The target was a DUF2442 domain-containing protein from Bacteroidota, possibly a single domain of it. Its site lay mostly on β-strands, where hydrophobic side chains sat among charged and polar ones.

Target sequence: MKFTETILDDEVKPVKVVKAELLSDFKIFLIFDDSHQQIVDFYDFLRFSKHESTRKFLNPALFQNFSIVNGNLNWNDYEMCFPIWDLYIGNIVK

Starting binder, a 113-residue nanobody: DVQLVESGGGLVQPGGSLRLSCAASESIAGINILAWYRQGPGEQRELVAVINSKGDTAYADSVKGRFTISRDNAKNMVYLLMSNLRPEDTAVYYCNRNDKGPWGQGTQVTVSS

Backbone model:
């Protein structure tokens, strides 16, 4: 039934970050618009990155300057950002 | 809805310790995030410590190394062990699963010489 499957897809909306609290040790506490909450640890992602444009965020002064843009975390005008569902499940190290 | 009741606050000297307790009216085993917040006189409420269902923790910089959050799902309790207390830690402390509330009465911690 194509109609039923299409309606189901239209009712699924991507989650959005509505609050982000910087905590110690490169951790951020997130609240999503569906009330889901997560602790995300960025340290291993940052220190094992092969890209200097990512590793520079091991400087806490740079790391703390994130914002929420279009319902997702954003560093330095999209220089560093993450898929929303990786943040949602708290697993950004692949 | 789960009710969360804070206790264990009191008057303590700088350098002292306290353990705050948060008793839940229902099982907390299905609650992923539990947290302690605090609100000092004339200040906004701030996140102090958070713990998830896997036991991962995170702390505000102002309390890291001095405070320890823990949870006991069997007893439906969340704890905040506070050590090396400072006057700046004076606040009403709240246990919550949601930063929006509802908030309990909290438990007052006063650190004064």
């Amino acid at each position: 039934m194509k109609f039923t499957e299409t309606i189901l897809d239209d009712e699924v909306k991507p989650v959005k970050v509505v609050k982000a609290e910087l905590l110690s040790d490169f951790k951020i506490f997130l609240i999503f618009d569906d009330s889901h909450q997560q602790i995300v640890d960025f340290y291993d992602f940052l220190r094992f990155s092969k890209h200097e444009s990512t590793r520079k965020f091991l400087n806490p002064a740079l790391f703390q300057n994130f914002s929420i843009v279009n319902g997702n975390l954003n560093w330095n005008d999209y220089e560093m950002c993450f898929p929303i569902w990786d943040l949602y499940i708290g697993n950004i190290v692949k | 809805d789960v009710q969360l009741v804070e206790s264990g606050g009191g008057l303590v000297q700088p350098g002292g310790s306290l353990r705050l307790s948060c008793a839940a009216s229902e099982s907390i085993a299905g609650i992923n995030i539990l947290a302690w917040y605090r609100q000092g006189p004339g200040e906004q409420r701030e996140l102090v410590a958070v713990i998830n269902s896997k036991g991962d923790t995170a702390y505000a910089d102002s309390v890291k190394g001095r405070f320890t959050i823990s949870r006991d799902n069997a007893k439906n309790m969340v704890y905040l062990l506070m050590s090396n207390l400072r006057p700046e830690d004076t606040a009403v402390y709240y246990c919550n699963r949601n930063d929006k509330g509802p908030w309990g009465q909290g438990t007052q911690v006063t650190v004064s010489s």

Numbering runs sequentially along each chain, without an antibody scheme. Binding was never measured; all structures and outcomes were computed.

At the start, binder Ile33, Leu47, Val50 and Ala58 covered a patch formed by target Leu23, Phe29 and Ile39. Binder Lys64 and Asp99 made salt bridges to target Asp25 and Lys19, respectively. This design was the first running best.

The first variant was Ile33Gln/Ala58Tyr. Ile33, in CDR1, had rested against target Phe29, Gln37 and Ile39, and Ala58, in CDR2, against target Leu23 and Lys27. The model said the pair left the interface about as strong, and it was not kept. In a shifted pose, Gln33 hydrogen-bonded to the target backbone at Gln37 and Ile39, and Tyr58 to target Lys19. Packing lost by binder Leu47 may have offset these gains.

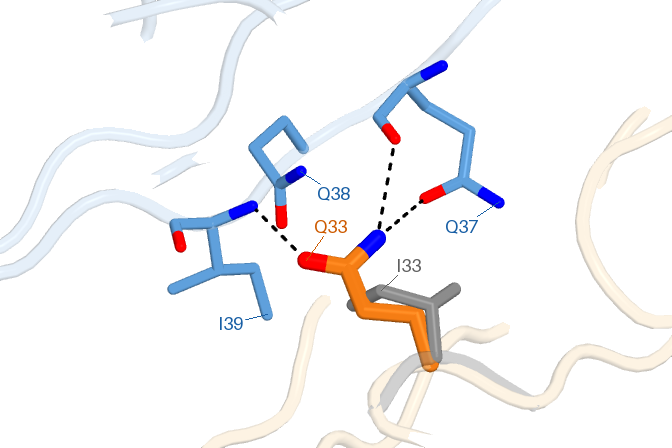
Ile33Gln beside target Gln37, Gln38 and Ile39, with the old binder laid onto the new pose, the old side chain gray, the new one orange and target residues blue. Each close-up shows one of several predicted models, with close polar atoms joined by dashes; the text counts only contacts that most of the models share.

Tyr59Gly/Arg97Leu changed CDR2 and CDR3 residues that made backbone hydrogen bonds with target Ser24 and Gln37, respectively. It made predicted binding weaker. Those bonds survived, so the contacts did not explain the decline.

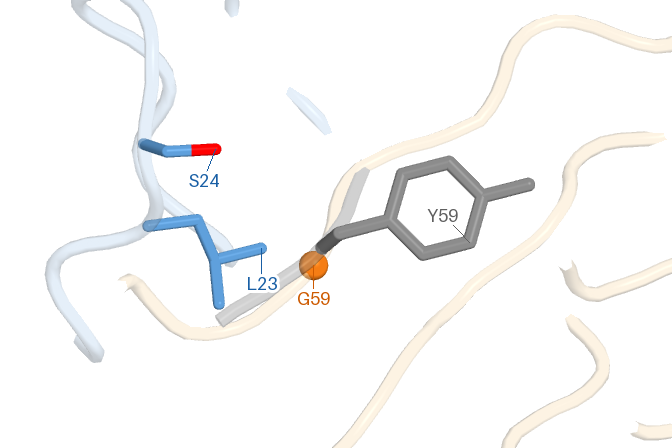
Tyr59Gly with target Leu23 and Ser24.

In Asp56Lys/Asp99Gln, CDR2's Asp56 had only grazed target Ile39, while CDR3's Asp99 had paired with target Lys19 and leaned on Ile31. The computed effect was strongly unfavorable for binding, and no reliable pose emerged. Removing two acids and adding a lysine may have suited the region around target Lys19 and Lys27 poorly.

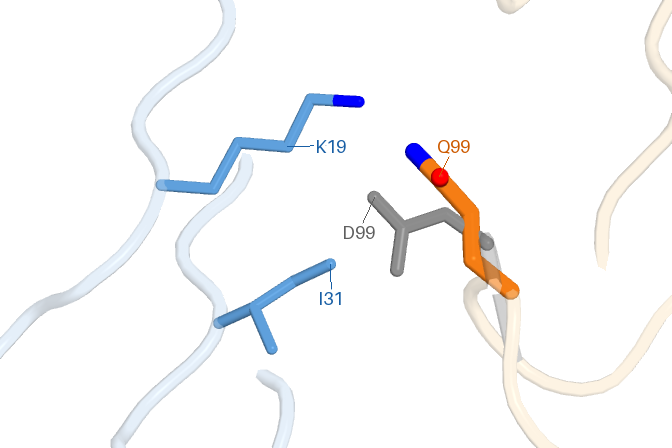
Asp99Gln laid onto the earlier pose, with target Lys19 and Ile31.

Asn52Asp/Tyr59Asn altered two CDR2 residues, one brushing target Ile39 and the other bonded to the backbone of target Ser24. Against the target, it made for an essentially unchanged binder in the model and was not adopted. Both positions kept their contacts, probably because one was peripheral and the other bonded through its main chain, which asparagine could also supply.

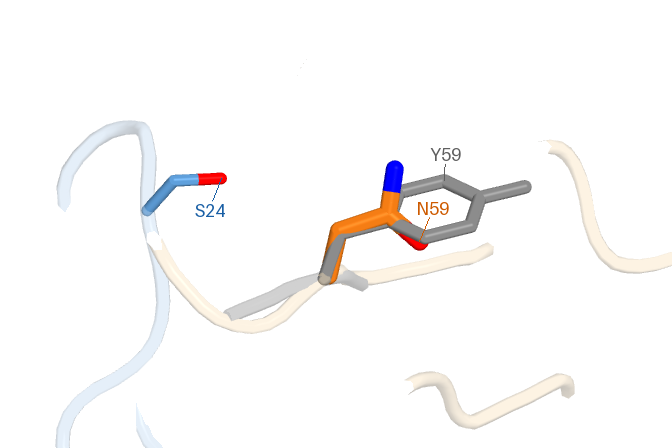
Tyr59Asn next to target Ser24.

Ile33Gln/Thr57Asp replaced the isoleucine over target Phe29 and Ile39 and a CDR2 threonine whose backbone bonded to target Lys27. Given these mutations, the binder was expected to bind far worse. It could not be placed with confidence. Gln33 had been tolerated alongside Tyr58, so either Asp57 was harmful or the glutamine needed that tyrosine's compensation.

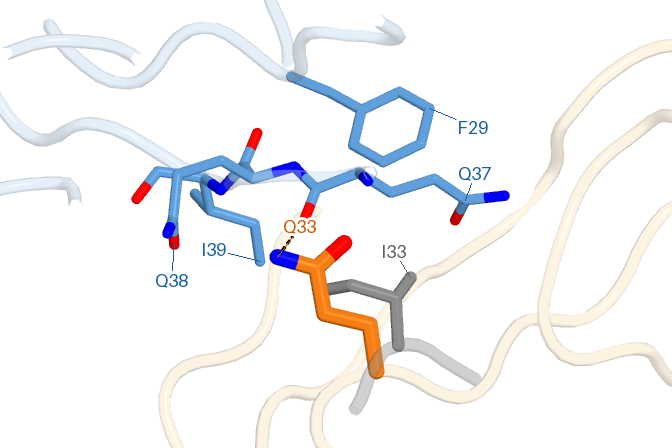
Ile33Gln among target Phe29, Gln37, Gln38 and Ile39.

Asp56Gly/Tyr59Phe removed the side chain skimming target Ile39 and the hydroxyl of the residue bonded to target Ser24. The model said this greatly weakened the interface, leaving no trustworthy complex to inspect. Glycine may have loosened CDR2, though the two mutations could not be separated.

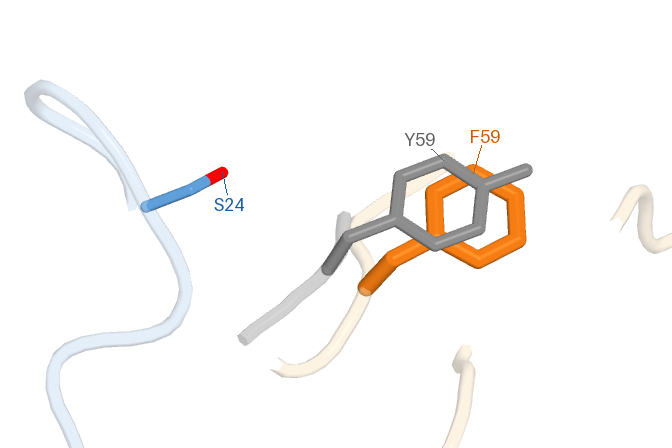
Tyr59Phe alongside target Ser24.

Asn32Arg/Arg97Leu involved two neighbors of target Gln37: CDR1's Asn32 had touched it lightly, and Arg97 had made a backbone hydrogen bond to it. The pair made predicted binding much weaker, and the pose became uncertain. Leu97 had previously allowed a defined complex, which suggested that the bulky, positive Arg32 added a penalty.

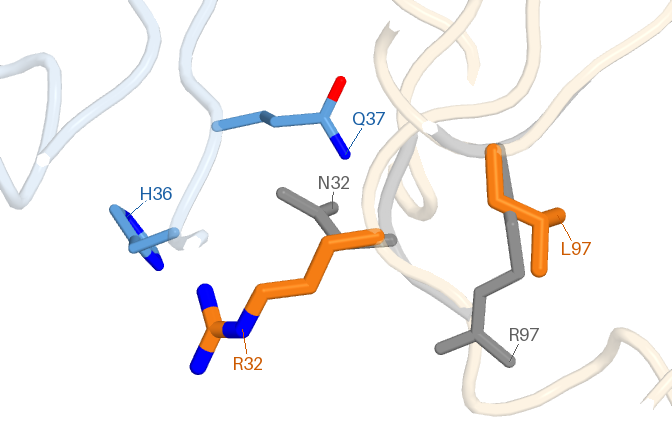
Asn32Arg/Arg97Leu laid onto the earlier pose, near target His36 and Gln37.

Tyr59Arg/Asp99Phe replaced the backbone partner of target Ser24 and the salt-bridge partner of target Lys19. Its modelled effect was unfavorable for binding. Arg59 found no consistent contact, Phe99 only grazed target Gln37, and binder Asp61 came away from Ser24. Losing polar anchors in separate parts of the site was the likely cost.

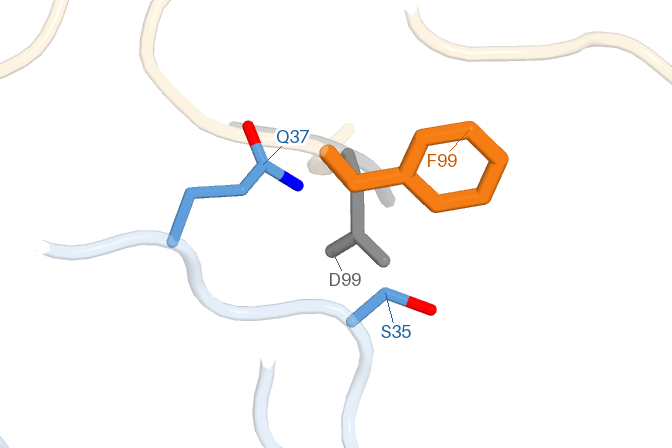
Asp99Phe near target Ser35 and Gln37, with the old binder laid onto the new pose.

Ile33Val/Asp99Glu shortened the side chain on target Phe29, Gln37 and Ile39 and lengthened the acid facing target Lys19. Against the target, it made for a far worse predicted binder, with no dependable pose. Valine may have underfilled the hydrophobic patch, but this variant alone could not assign the blame.

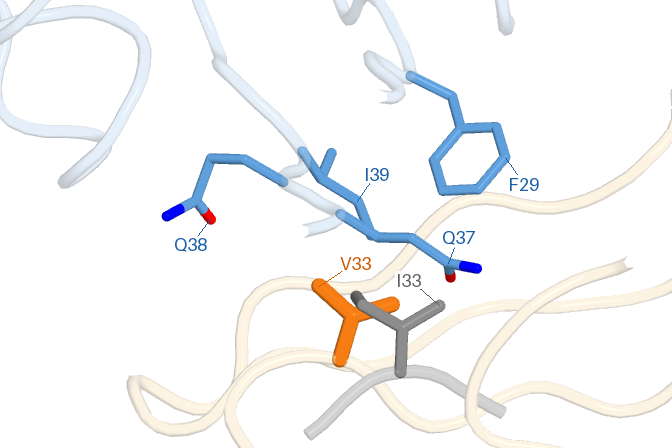
Ile33Val with target Phe29, Gln37, Gln38 and Ile39.

Ile33Leu/Tyr59Thr changed that same packing residue and the tyrosine bonded to target Ser24. With this pair, the binder was predicted to bind much worse, and its placement was unresolved. Leucine keeps isoleucine's size and hydrophobicity, so its different branching, or threonine's effect on CDR2, may have been responsible.

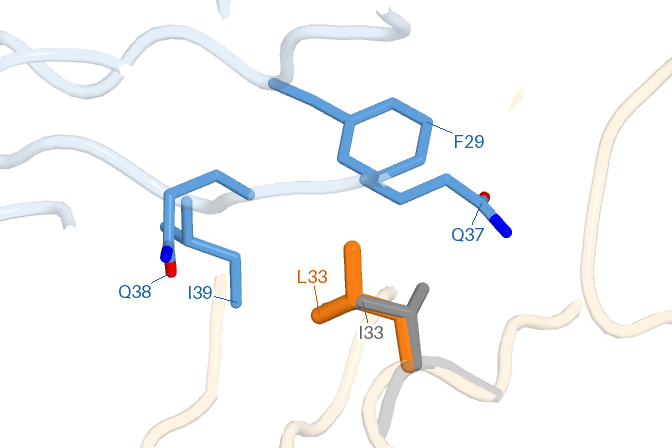
Ile33Leu laid onto the earlier pose, facing target Phe29, Gln37, Gln38 and Ile39.

Asp99Ile/Gly101Glu removed the acid paired with target Lys19 and put one at a CDR3 position that had no regular contact. The model said this weakened the interface. The pose moved: Ile99 met target His36, Glu101 found no lasting partner, and binder Ile33 left target Phe29 and Ile39. An acid two residues along apparently could not stand in for the salt bridge.

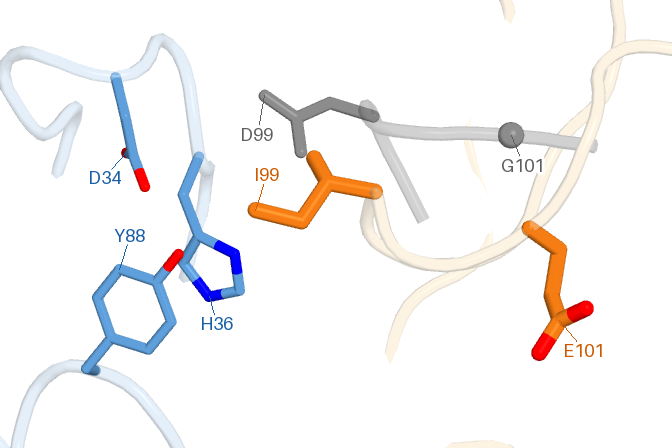
Asp99Ile/Gly101Glu with target Asp34, His36 and Tyr88, the old binder laid onto the new pose.

Thr57Gln/Asp99Glu lengthened the residue whose backbone bonded to target Lys27 and the acid contacting target Lys19 and Ile31. It made predicted binding stronger and became the running best. Gln57 retained the backbone bond, while Glu99 kept the salt bridge and now also lay against Lys19. Binder Ile33 gained contact with target Gln38, and binder Ala58 with target Ile39. Glutamate's extra methylene may have let the charges pair while the binder settled more closely, although neither mutation was tested alone. The result also made Val33 the likelier culprit in Ile33Val/Asp99Glu.

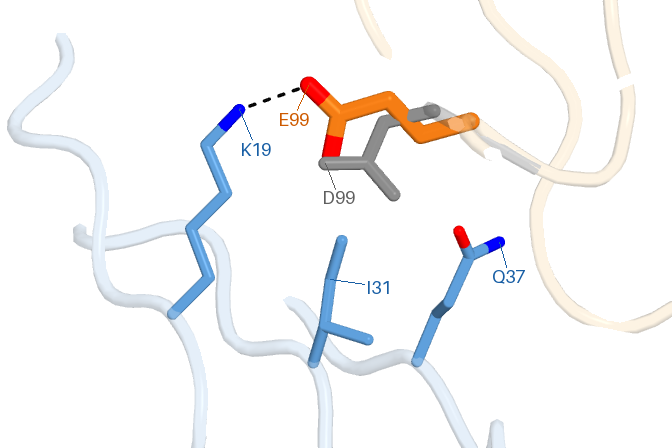
Asp99Glu with target Lys19, Ile31 and Gln37.

On that background, Asn52Asp/Asp56Met changed two CDR2 residues at the fringe of target Ile39, with Asn52 also brushing Gln38. The computed effect was favorable for binding, and both mutations joined the running best. Met56 nestled against target Lys27 and Ile39, Asp52 remained marginal, and binder Gln57 lost its backbone bond to Lys27. Flexible, nonpolar methionine suits both an isoleucine and a lysine's hydrocarbon stem. It probably supplied the gain, since Asn52Asp had appeared in a neutral pair, but it was not isolated.

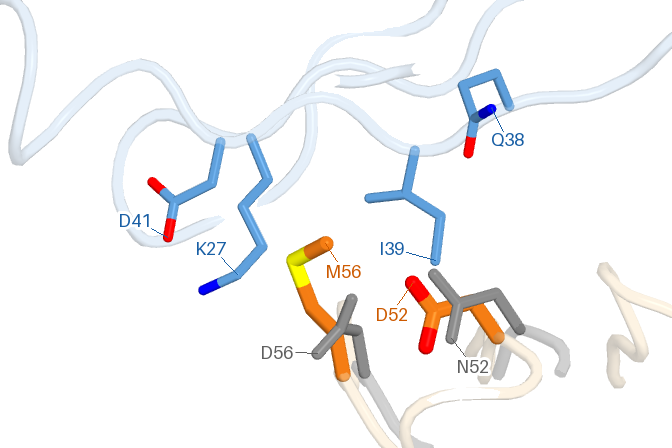
Asn52Asp/Asp56Met beside target Lys27, Gln38, Ile39 and Asp41.

Asn32Asp/Asn98Asp turned two amides into acids. Asn32 by now hydrogen-bonded to target Gln38, and CDR3's Asn98 skimmed target Gln37. Against the target, the pair made for a much worse binder in the model, without a credible pose. Charged groups cost more to strip of water than amides, and the target's neutral glutamines may not have repaid that cost.

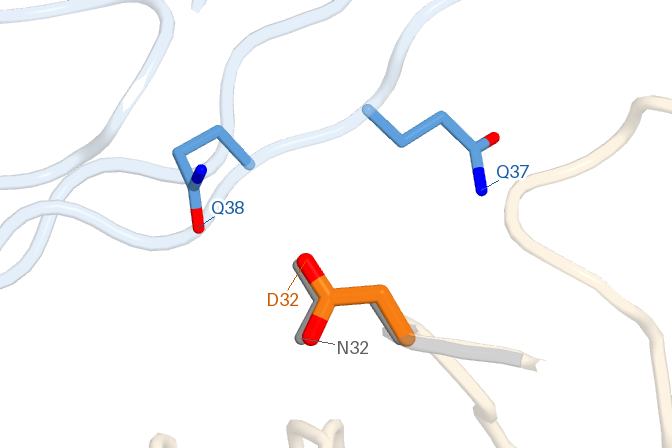
Asn32Asp laid onto the earlier pose, by target Gln37 and Gln38.

Asn32Tyr/Ile33Gln replaced the hydrogen-bond partner of target Gln38 and the adjacent isoleucine spanning target Phe29 and Gln37 through Ile39. Given both, the binder was expected to bind far worse. The model could not settle on a complex, perhaps because CDR1's polar and hydrophobic contacts were disturbed together.

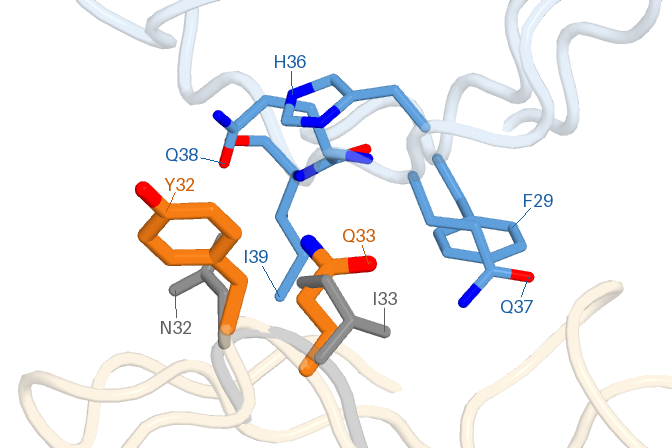
Asn32Tyr/Ile33Gln laid onto the earlier pose, with target Phe29 and His36 through Ile39.

Gln57Trp/Asn98Lys enlarged residues that only lightly touched target Lys27 and Gln37, respectively. The model said the interface was severely weakened and offered no firm pose. Tryptophan's bulk or the added positive charge near binder Glu99 could have interfered, but there were no contacts to judge by.

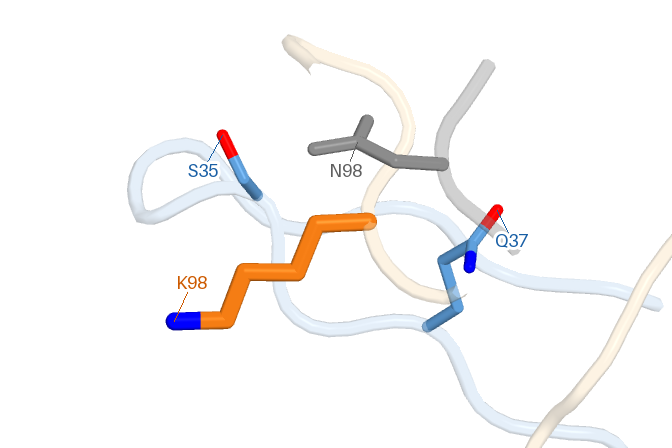
Asn98Lys near target Ser35 and Gln37.

Ile51Val/Asp52Phe changed consecutive CDR2 residues, each in glancing contact with target Ile39. It made predicted binding far weaker and left the binder's position in doubt. So little direct contact was at stake that altered loop shape or crowding by the ring seemed the more plausible cause.

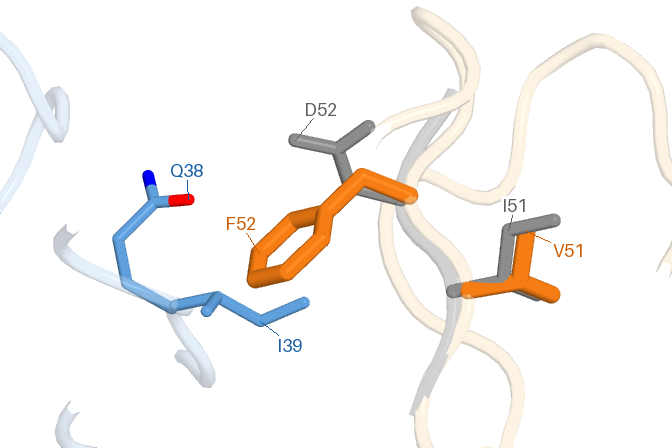
Ile51Val/Asp52Phe laid onto the earlier pose, beside target Gln38 and Ile39.

Asn32Ser/Val50Ala trimmed the residue bonded to target Gln38 and a CDR2 valine seated on target Phe29 and Ile39. The modelled effect was unfavorable for binding. Ser32 lacked the hydrogen bond, Ala50 reached only Ile39, and binder Ile33 also lost Phe29. The smaller side chains probably fell short of their partners, leaving the aromatic ring less covered.

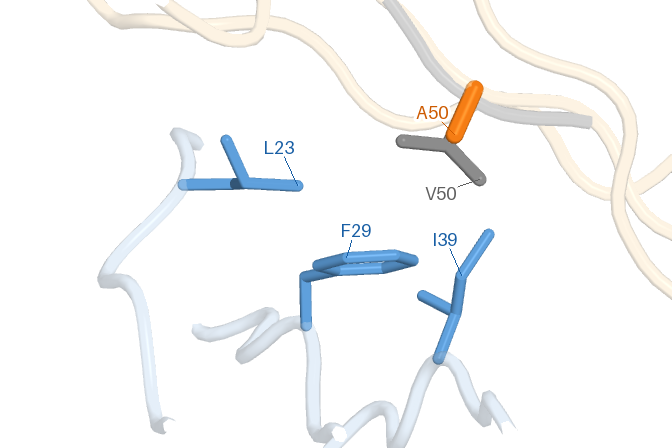
Val50Ala with target Leu23, Phe29 and Ile39.

Asp52Asn/Tyr59Trp restored the original residue at the edge of target Ile39 and enlarged the backbone partner of target Ser24. Against the target, it made for a far worse predicted binder that could not be reliably positioned. Asn52 had been compatible with earlier poses, so suspicion fell on tryptophan, although the acid at 52 may have mattered once Asp56 was gone.

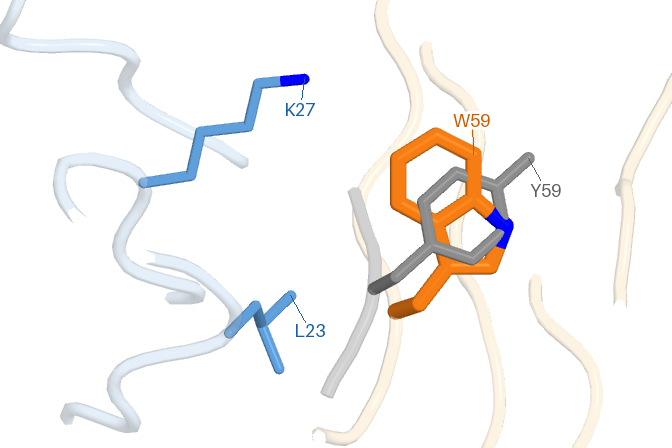
Tyr59Trp near target Leu23 and Lys27.

The best design overall carried Asn52Asp/Asp56Met/Thr57Gln/Asp99Glu. It was predicted to bind far better than the start, with a confidently modelled interface.

Final sequence: DVQLVESGGGLVQPGGSLRLSCAASESIAGINILAWYRQGPGEQRELVAVIDSKGMQAYADSVKGRFTISRDNAKNMVYLLMSNLRPEDTAVYYCNRNEKGPWGQGTQVTVSS

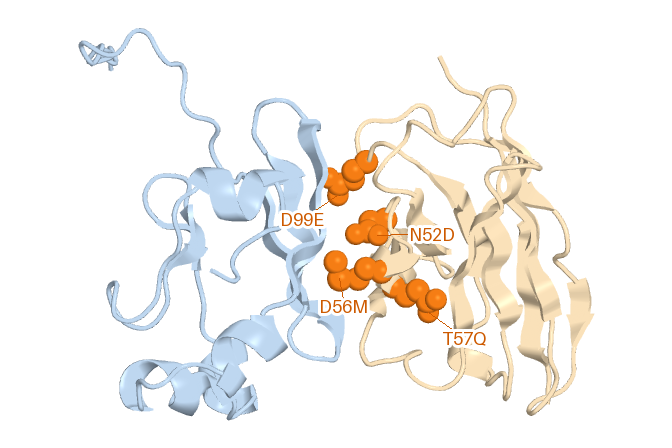
The whole final complex, with the target pale blue, the binder pale orange and the side chains that differ from the start as orange spheres.

The predictions favored close nonpolar coverage of target Leu23, Phe29 and Ile39 by binder Ile33, Leu47, Val50 and Ala58, extended by a flexible hydrophobic residue at 56 against target Lys27 and Ile39. Around that patch they favored an acid at binder position 99, glutamate in the best design, for target Lys19, and a neutral amide at 32 for target Gln38. Binder Tyr59 and Arg97 supplied backbone hydrogen bonds to target Ser24 and Gln37. The binder's framework Asp61 and Lys64, never varied, engaged target Ser24 and Asp25.

The predictions argued against removing the acid at binder position 99, shrinking Val50, or replacing Asn32 or Arg97. Even conservative changes at Ile33 and Tyr59 appeared in much poorer variants, and each position tolerated a replacement in only one pairing. Every variant introducing a lysine or arginine also fared worse, as did those placing a large ring at 52 or 57. Because all mutations came in pairs, these preferences remained inferences about the individual positions.